# A nanobody against a DUF2249 domain-containing protein

The target is a DUF2249 domain-containing protein from Ignavibacteriota, possibly just one domain of it. The binding site is largely nonpolar and spans helices, strands and loops.

Target sequence: MTFTAPEWVKENKTAFEYDAQLDLMKGIHPLNFVLSKMEELQSDEIFVLKTGFVPQPLIDKMNELGYQTFTEVVSTSLFHTYIKK

Starting nanobody: EVQLVESGGGLVQPGGSLRLSCAASGRISGVNFMGWYRQAPGKGRELVAGIIVGQNAIGYADSVKGRFTISRDNAKNTLYLQMNSLRPEDTAVYYCAFKVQIGGGLFSPPKEYWGQGTLVTVSS

Co-folded model of the target and the binder:
Amino acid sequence: MTFTAPEWVKENKTAFEYDAQLDLMKGIHPLNFVLSKMEELQSDEIFVLKTGFVPQPLIDKMNELGYQTFTEVVSTSLFHTYIKK
Amino acid sequence: EVQLVESGGGLVQPGGSLRLSCAASGRISGVNFMGWYRQAPGKGRELVAGIIVGQNAIGYADSVKGRFTISRDNAKNTLYLQMNSLRPEDTAVYYCAFKVQIGGGLFSPPKEYWGQGTLVTVSS
Repeated sequence: MTFTAPEWVKENKTAFEYDAQLDLMKGIHPLNFVLSKMEELQSDEIFVLKTGFVPQPLIDKMNELGYQTFTEVVSTSLFHTYIKK
Repeated sequence: EVQLVESGGGLVQPGGSLRLSCAASGRISGVNFMGWYRQAPGKGRELVAGIIVGQNAIGYADSVKGRFTISRDNAKNTLYLQMNSLRPEDTAVYYCAFKVQIGGGLFSPPKEYWGQGTLVTVSS
């Protein structure tokens, strides 16, 4: 899939990547893990969350906490959500 | 339950154009993703074009970029796919899908609405 992302997605390095698909299938809800990793993240770094759908409630929560987000569709069943401080 | 209905499919010569429409039979609120998918005989269903609604972000499969244009009419909950410069390899059943966040937790998967499909055949 081809997608135009904001410059901050292109310009900052990825510090963490997390594929949540297996954990979500098991009923594990990784919000606390994501929040902990965001606390470790530097202002010029990105956390990449991988899901099988647009994780809108998580996106809303990250924006509420003051983080920037961008979500792209990567393939038929794969979405990436980029999160930065 | 709300149904999605595709229309606009048919038989067309290579190089031709078709415009697909996808309309909801009733109101759907909370749509966060809209997409056109296709499935050729013996193949898996693949995403052709999608809109991430909250960001107004659009993506295309590389095989259709520059030839297909996805669009929507917010007022009518209608999704469109303009298909130009059609090729025989575009022959497939085309499906639309709306994906909706319903209540639940921060990582709950969306409810998916799918149409029944519309056949596009590109042949001489």

Residues are numbered sequentially along each chain, without an antibody numbering scheme. Every structure, and every gain, loss or tie, is a computed estimate rather than a measurement.

Initially, the binder's CDR3 loop lies against the target's Leu31, Phe53 and Pro57, while CDR1 meets Val54 and CDR2 meets the strand around Thr71. Each trial modifies the reference, the best design so far, and all replacements are in the binder.

## Trial 1: Q101A and S108L

Q101A with S108L leaves predicted binding essentially unchanged, and the starting design remains the reference. Ala101 touches the target's Gln56 where glutamine touched Pro57. Leu108, like serine, only grazes the target's Phe53, so its extra bulk finds little use.

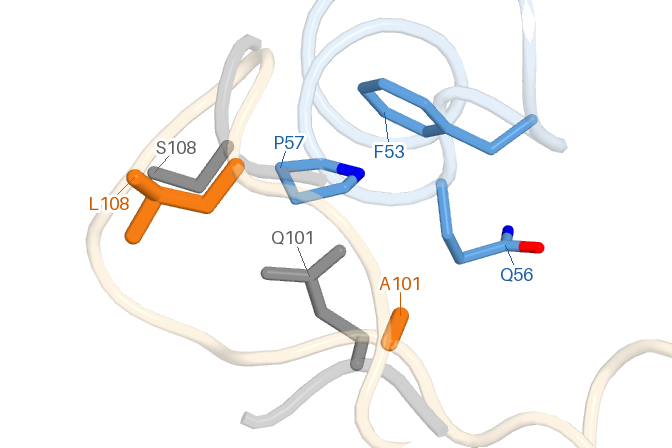
Q101A and S108L near the target's Phe53, Gln56 and Pro57, with old side chains gray, new ones orange and target residues blue. Each close-up shows one of several predicted models, with close polar atoms joined by dashes; some don't hold up in repeat predictions, and the text doesn't count them.

## Trial 2: S108Y and P110R

S108Y and P110R together are predicted to diminish binding and are dropped. Tyr108 reaches the target's Pro57, and Arg110 still meets Phe53. However, the binder's Phe107 loses the target's Leu49 and Leu58, and its Pro109 leaves Phe53, suggesting a less well seated CDR3.

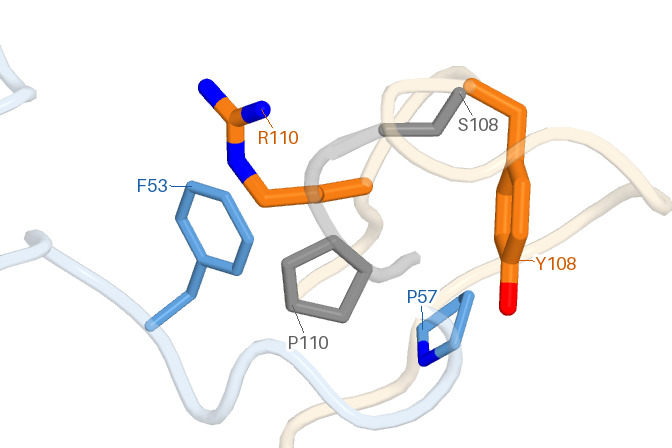
S108Y and P110R beside the target's Phe53 and Pro57.

## Trial 3: I52P and S108T

The I52P, S108T variant scores far below the reference. In CDR2, Ile52 rests against the target's Thr71 and Glu72, whereas proline meets Val73, and the binder's Gln55 loses the target's Phe70. Thr108 remains peripheral. Proline's constrained backbone may distort CDR2, although its effect is not isolated.

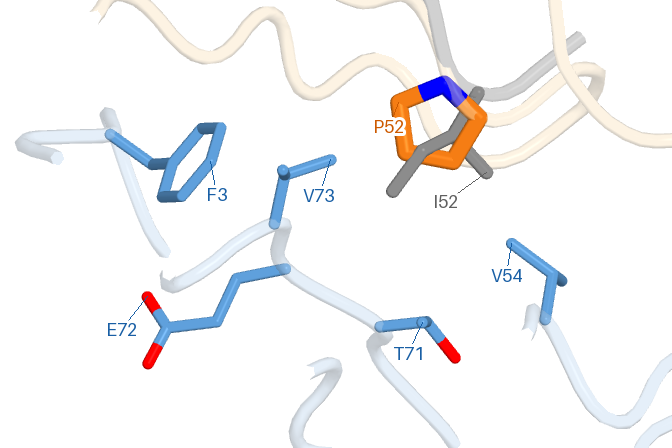
I52P among the target's Phe3, Val54, Thr71, Glu72 and Val73.

## Trial 4: I52F and L106D

Combining I52F with L106D is predicted to diminish binding sharply. No reliable binding arrangement emerges, so explanations rest on the old contacts. Phenylalanine may crowd the target's Thr71 and Glu72, while aspartate would put a charge where leucine covered the target's nonpolar Leu31 and Pro57.

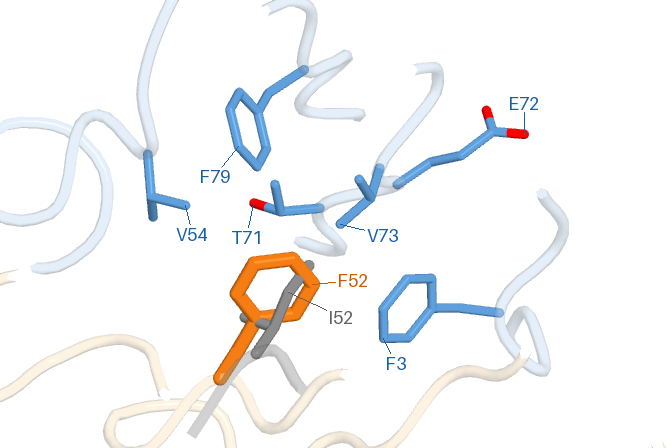
I52F with the target's Phe3, Thr71, Glu72 and Val73.

## Trial 5: S108R and P110R

With S108R and P110R, the design comes out behind in the prediction. Arg108 finds no lasting partner, while Arg110 stays on the target's Phe53 and hydrogen-bonds to its Gly52 backbone. As in trial 2, the binder's Phe107 and Pro109 lose packing, which points to the shared P110R as a possible cause.

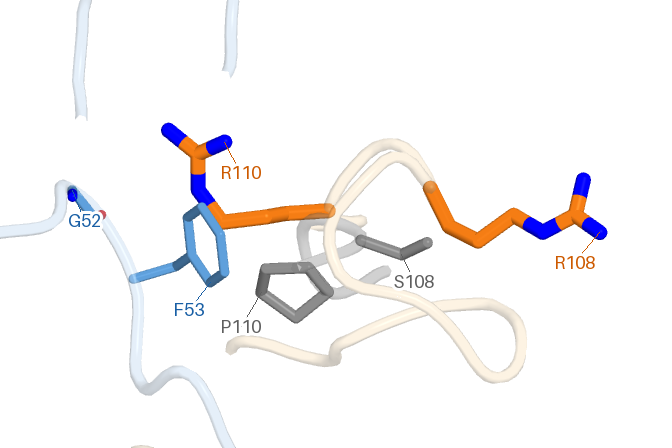
P110R and S108R near the target's Gly52 and Phe53.

## Trial 6: L106I, F107W and P109Y

L106I, F107W and P109Y score about level with the reference, which stands. Ile106 keeps the target's Leu31 but loses Pro57. Trp107 exchanges the target's Leu31 and Leu49 for His29, Phe53 and Pro55, and Tyr109 adds a hydrogen bond to the target's Leu24 backbone. Gains and losses may cancel.

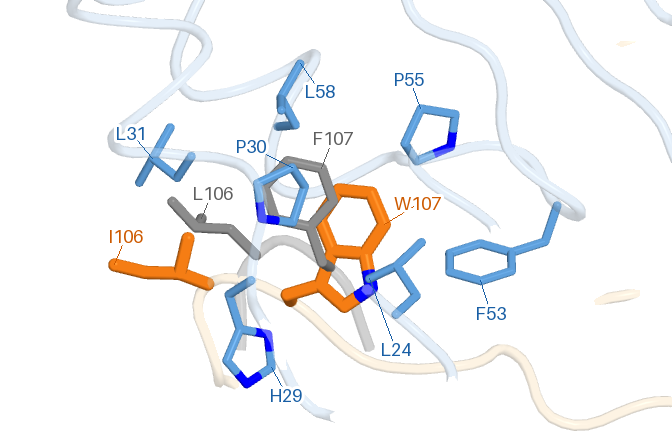
F107W and L106I amid the target's Leu24, His29, Pro30, Leu31, Phe53, Pro55 and Leu58.

## Trial 7: N32T and G54T

N32T with G54T is predicted to boost binding, and both enter the reference. In CDR1, Thr32 keeps asparagine's contact with the target's Val54 and adds Gln56. In CDR2, where glycine had no steady partner, Thr54 packs against that same Gln56 and hydrogen-bonds to it. Threonine's pairing of methyl and hydroxyl groups plausibly suits this partly polar spot.

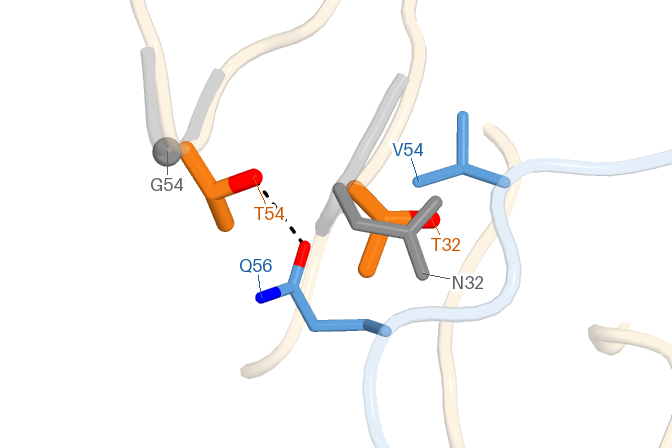
N32T and G54T beside the target's Val54 and Gln56.

## Trial 8: F33K and G59S

F33K and G59S put the design far behind in the prediction, with no dependable model of the complex. Phe33 had covered the target's Val54, Val73 and Phe79, a hydrophobic surface where lysine's charge would probably be costly. Gly59 only brushed the target's Val73, and serine's contribution is unresolved.

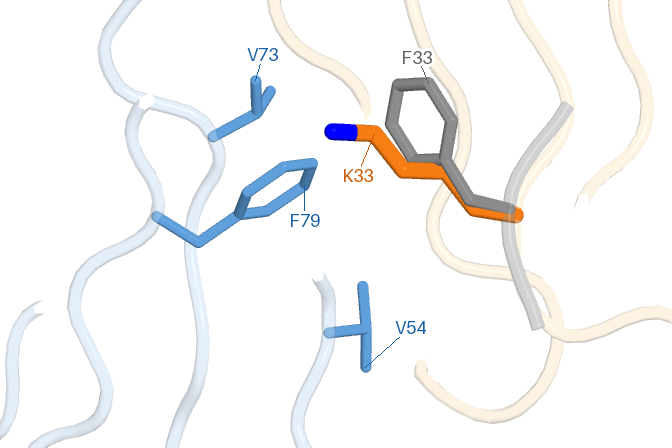
F33K, overlaid on the earlier design's pose, with the target's Val54, Val73 and Phe79.

## Trial 9: I58T and L106Y

The I58T, L106Y variant scores above the reference and takes its place. Tyr106 retains leucine's packing against the target's Leu31, Pro57 and Leu58 and extends to Lys61, probably helped by its broad ring. Thr58 remains marginal, but the binder's Ile52 and Ala57 gain the target's Phe3, and its Leu47 gains Met1. Either replacement could contribute.

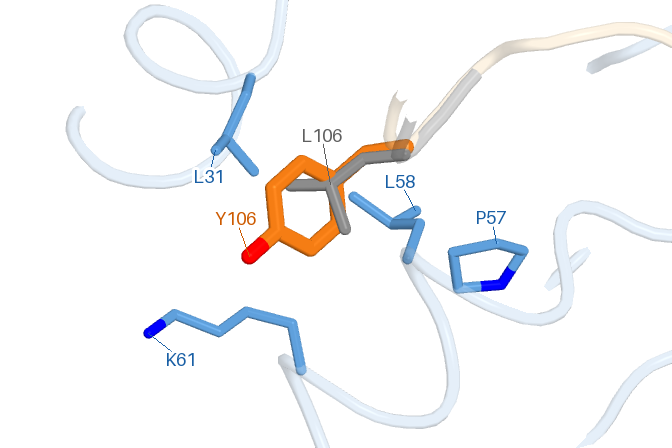
L106Y against the target's Leu31, Pro57, Leu58 and Lys61.

## Trial 10: I52L, Y106Q and P110Y

I52L, Y106Q and P110Y are predicted to diminish binding greatly, and no convincing complex forms. Leucine changes the branching of a side chain lying against the target's Phe3 and Phe79, glutamine removes the ring from its Leu31 and Pro57, and tyrosine adds bulk at its Phe53. Their separate costs are unknown.

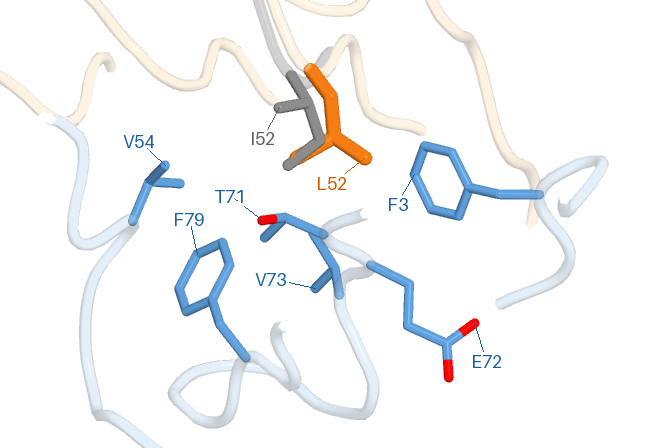
I52L near the target's Phe3, Thr71, Glu72 and Phe79.

## Trial 11: T32S, G59P and F107W

Together, T32S, G59P and F107W score below the reference. Trp107 keeps phenylalanine's partners and adds the target's His29 and Val34, but Ser32, lacking a methyl group, only skims its Val54 and Gln56. Pro59 meets the target's Val73, and the binder's Ile52 moves from Phe3 to Val73. These shifts may outweigh the larger ring's contacts.

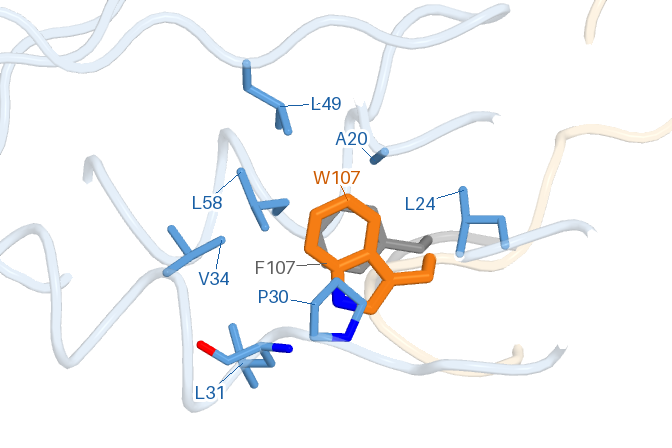
F107W among the target's Leu24, Pro30, Leu31, Val34, Leu49 and Leu58.

## Trial 12: T32Y, T54H and F107L

The combination T32Y, T54H and F107L comes out far behind in the prediction. Tyr32 gains a hydrogen bond to the target's Val54 backbone, but His54 lacks threonine's bond to Gln56. Leu107 loses the target's Leu31 and Leu49, suggesting that it underfills this hydrophobic patch. The binder's Phe33 also leaves the target's Val73.

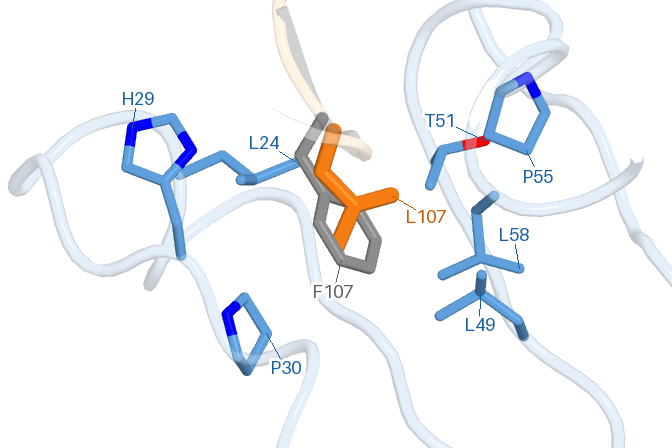
F107L with the target's Leu24, Pro30, Leu49 and Leu58.

## Trial 13: F33L and Q55N

F33L with Q55N is predicted to diminish binding. Leu33 retains the target's Phe79 but loses Val54 and Val73. The shorter Asn55 still bonds to the target's Thr71 backbone and now touches Phe70, but gives up glutamine's packing and side-chain bond with Thr71. Both smaller residues may lack the necessary reach.

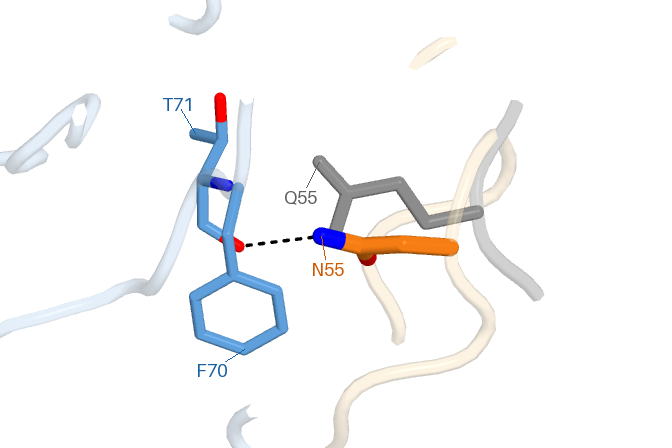
Q55N beside the target's Phe70 and Thr71.

## Trial 14: F33Y, T54S and Y106F

Introducing F33Y, T54S and Y106F yields a design that scores below the reference. Tyr33 loses the target's Val54, while Ser54 keeps the hydrogen bond to Gln56 without threonine's packing. Phe106 preserves tyrosine's partners, so the contacts reveal no clear role for that hydroxyl. The binder's Pro109 also leaves the target's Phe53.

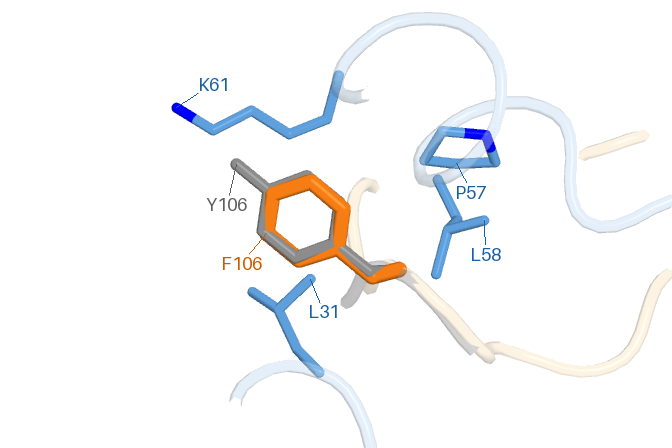
Y106F against the target's Leu31, Pro57, Leu58 and Lys61.

## Trial 15: K99D, S108A and P110S

K99D, S108A and P110S come out ahead in the prediction, and all join the reference. Asp99 grazes the target's Phe79, where lysine made no steady contact. Ala108 stays marginal, and Ser110 only brushes the target's Phe53, against which proline packed. The binder's Thr32 and Phe33 also lose contacts. The contacts do not explain this gain.

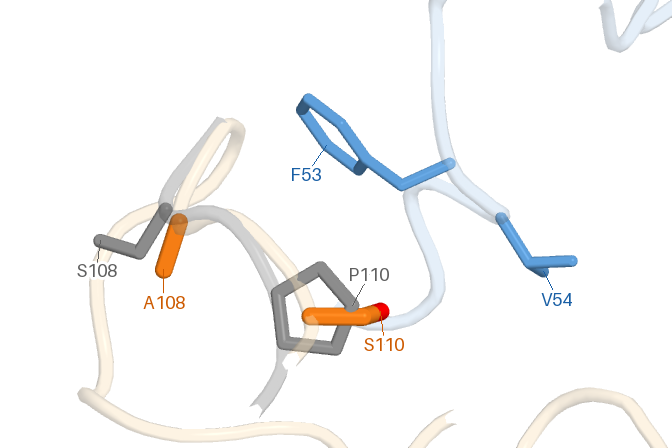
P110S and S108A near the target's Phe53 and Val54.

## Trial 16: T32L and G59N

The T32L, G59N pair scores below the reference. Leu32 adds the target's Gln56 to Val54, and Asn59 bonds to its Val73 backbone. Yet the binder's Leu47, Ile52 and Tyr60 lose their respective contacts with the target's Met1, Phe3 and Thr2. A side chain at position 59 may displace this N-terminal segment.

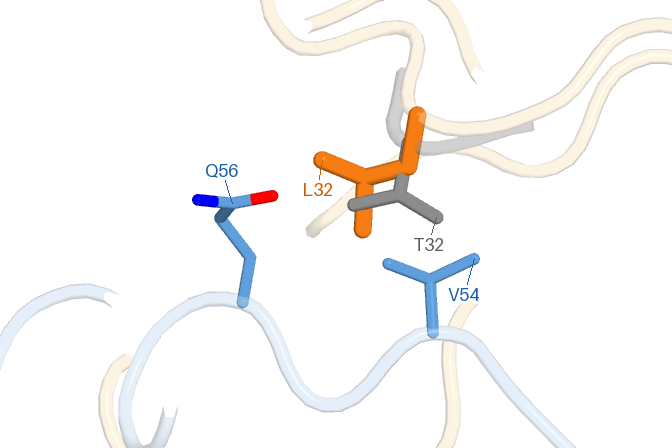
T32L beside the target's Val54 and Gln56.

## Trial 17: Q55N and Y106L

Q55N alongside Y106L is predicted to diminish binding, so neither is kept. Asn55 again loses the packing and side-chain bond with the target's Thr71. Leu106 keeps a backbone hydrogen bond to the target's Leu58 but no longer packs against Leu58 or Lys61. Both losses plausibly reflect shorter reach.

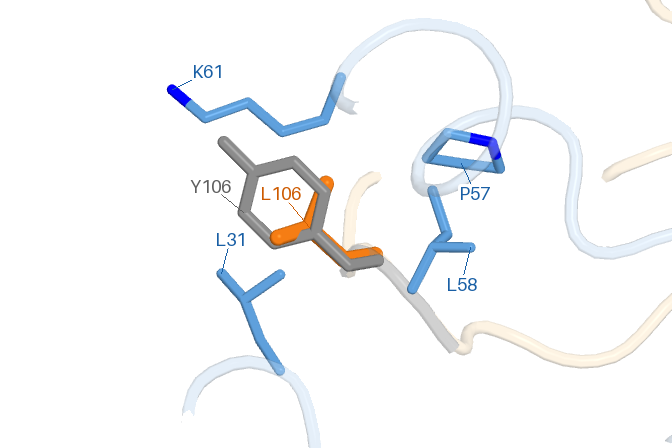
Y106L with the target's Leu31, Pro57, Leu58 and Lys61.

## The final design

The best design comes from trial 15 and carries N32T, G54T, I58T, K99D, L106Y, S108A and P110S. It scores far above the starting nanobody in the prediction, with a confidently modelled interface.

Final sequence: EVQLVESGGGLVQPGGSLRLSCAASGRISGVTFMGWYRQAPGKGRELVAGIIVTQNATGYADSVKGRFTISRDNAKNTLYLQMNSLRPEDTAVYYCAFDVQIGGGYFAPSKEYWGQGTLVTVSS

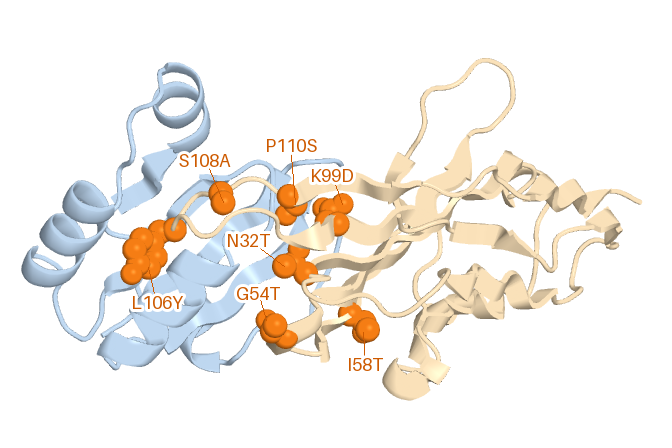
The final complex, with the target pale blue, the binder pale orange and side chains that differ from the start as orange spheres.

## What the target wants from a binder

Because replacements always come in groups, individual preferences are inferences. The predictions favor aromatic residues on the target's hydrophobic surfaces: the binder's Phe107 against Leu24, Pro30, Leu31, Leu49 and Leu58, its Tyr106 along Pro57 to Lys61, and its Phe33 over Val73 and Phe79. Tryptophan at 107 may be tolerated but shows no advantage.

In CDR2, they favor a branched, nonpolar Ile52 by the target's Phe3 and Phe79, a Thr54 that both packs and bonds with the target's Gln56, and a Gln55 long enough to engage its Thr71 fully. The binder's Thr32 and Pro109 cover the target's Val54 and Phe53, respectively, while framework residues Leu47, Tyr60 and Asp62 hold the target's N-terminus. Small residues appear sufficient at binder positions 108 and 110.

The predictions argue against charge at binder positions 33 and 106, smaller side chains at 33, 55 and 107, bulk at 110, and replacing Ile52 or Gly59. A new hydrogen bond seems to be worth little when established packing is lost with it.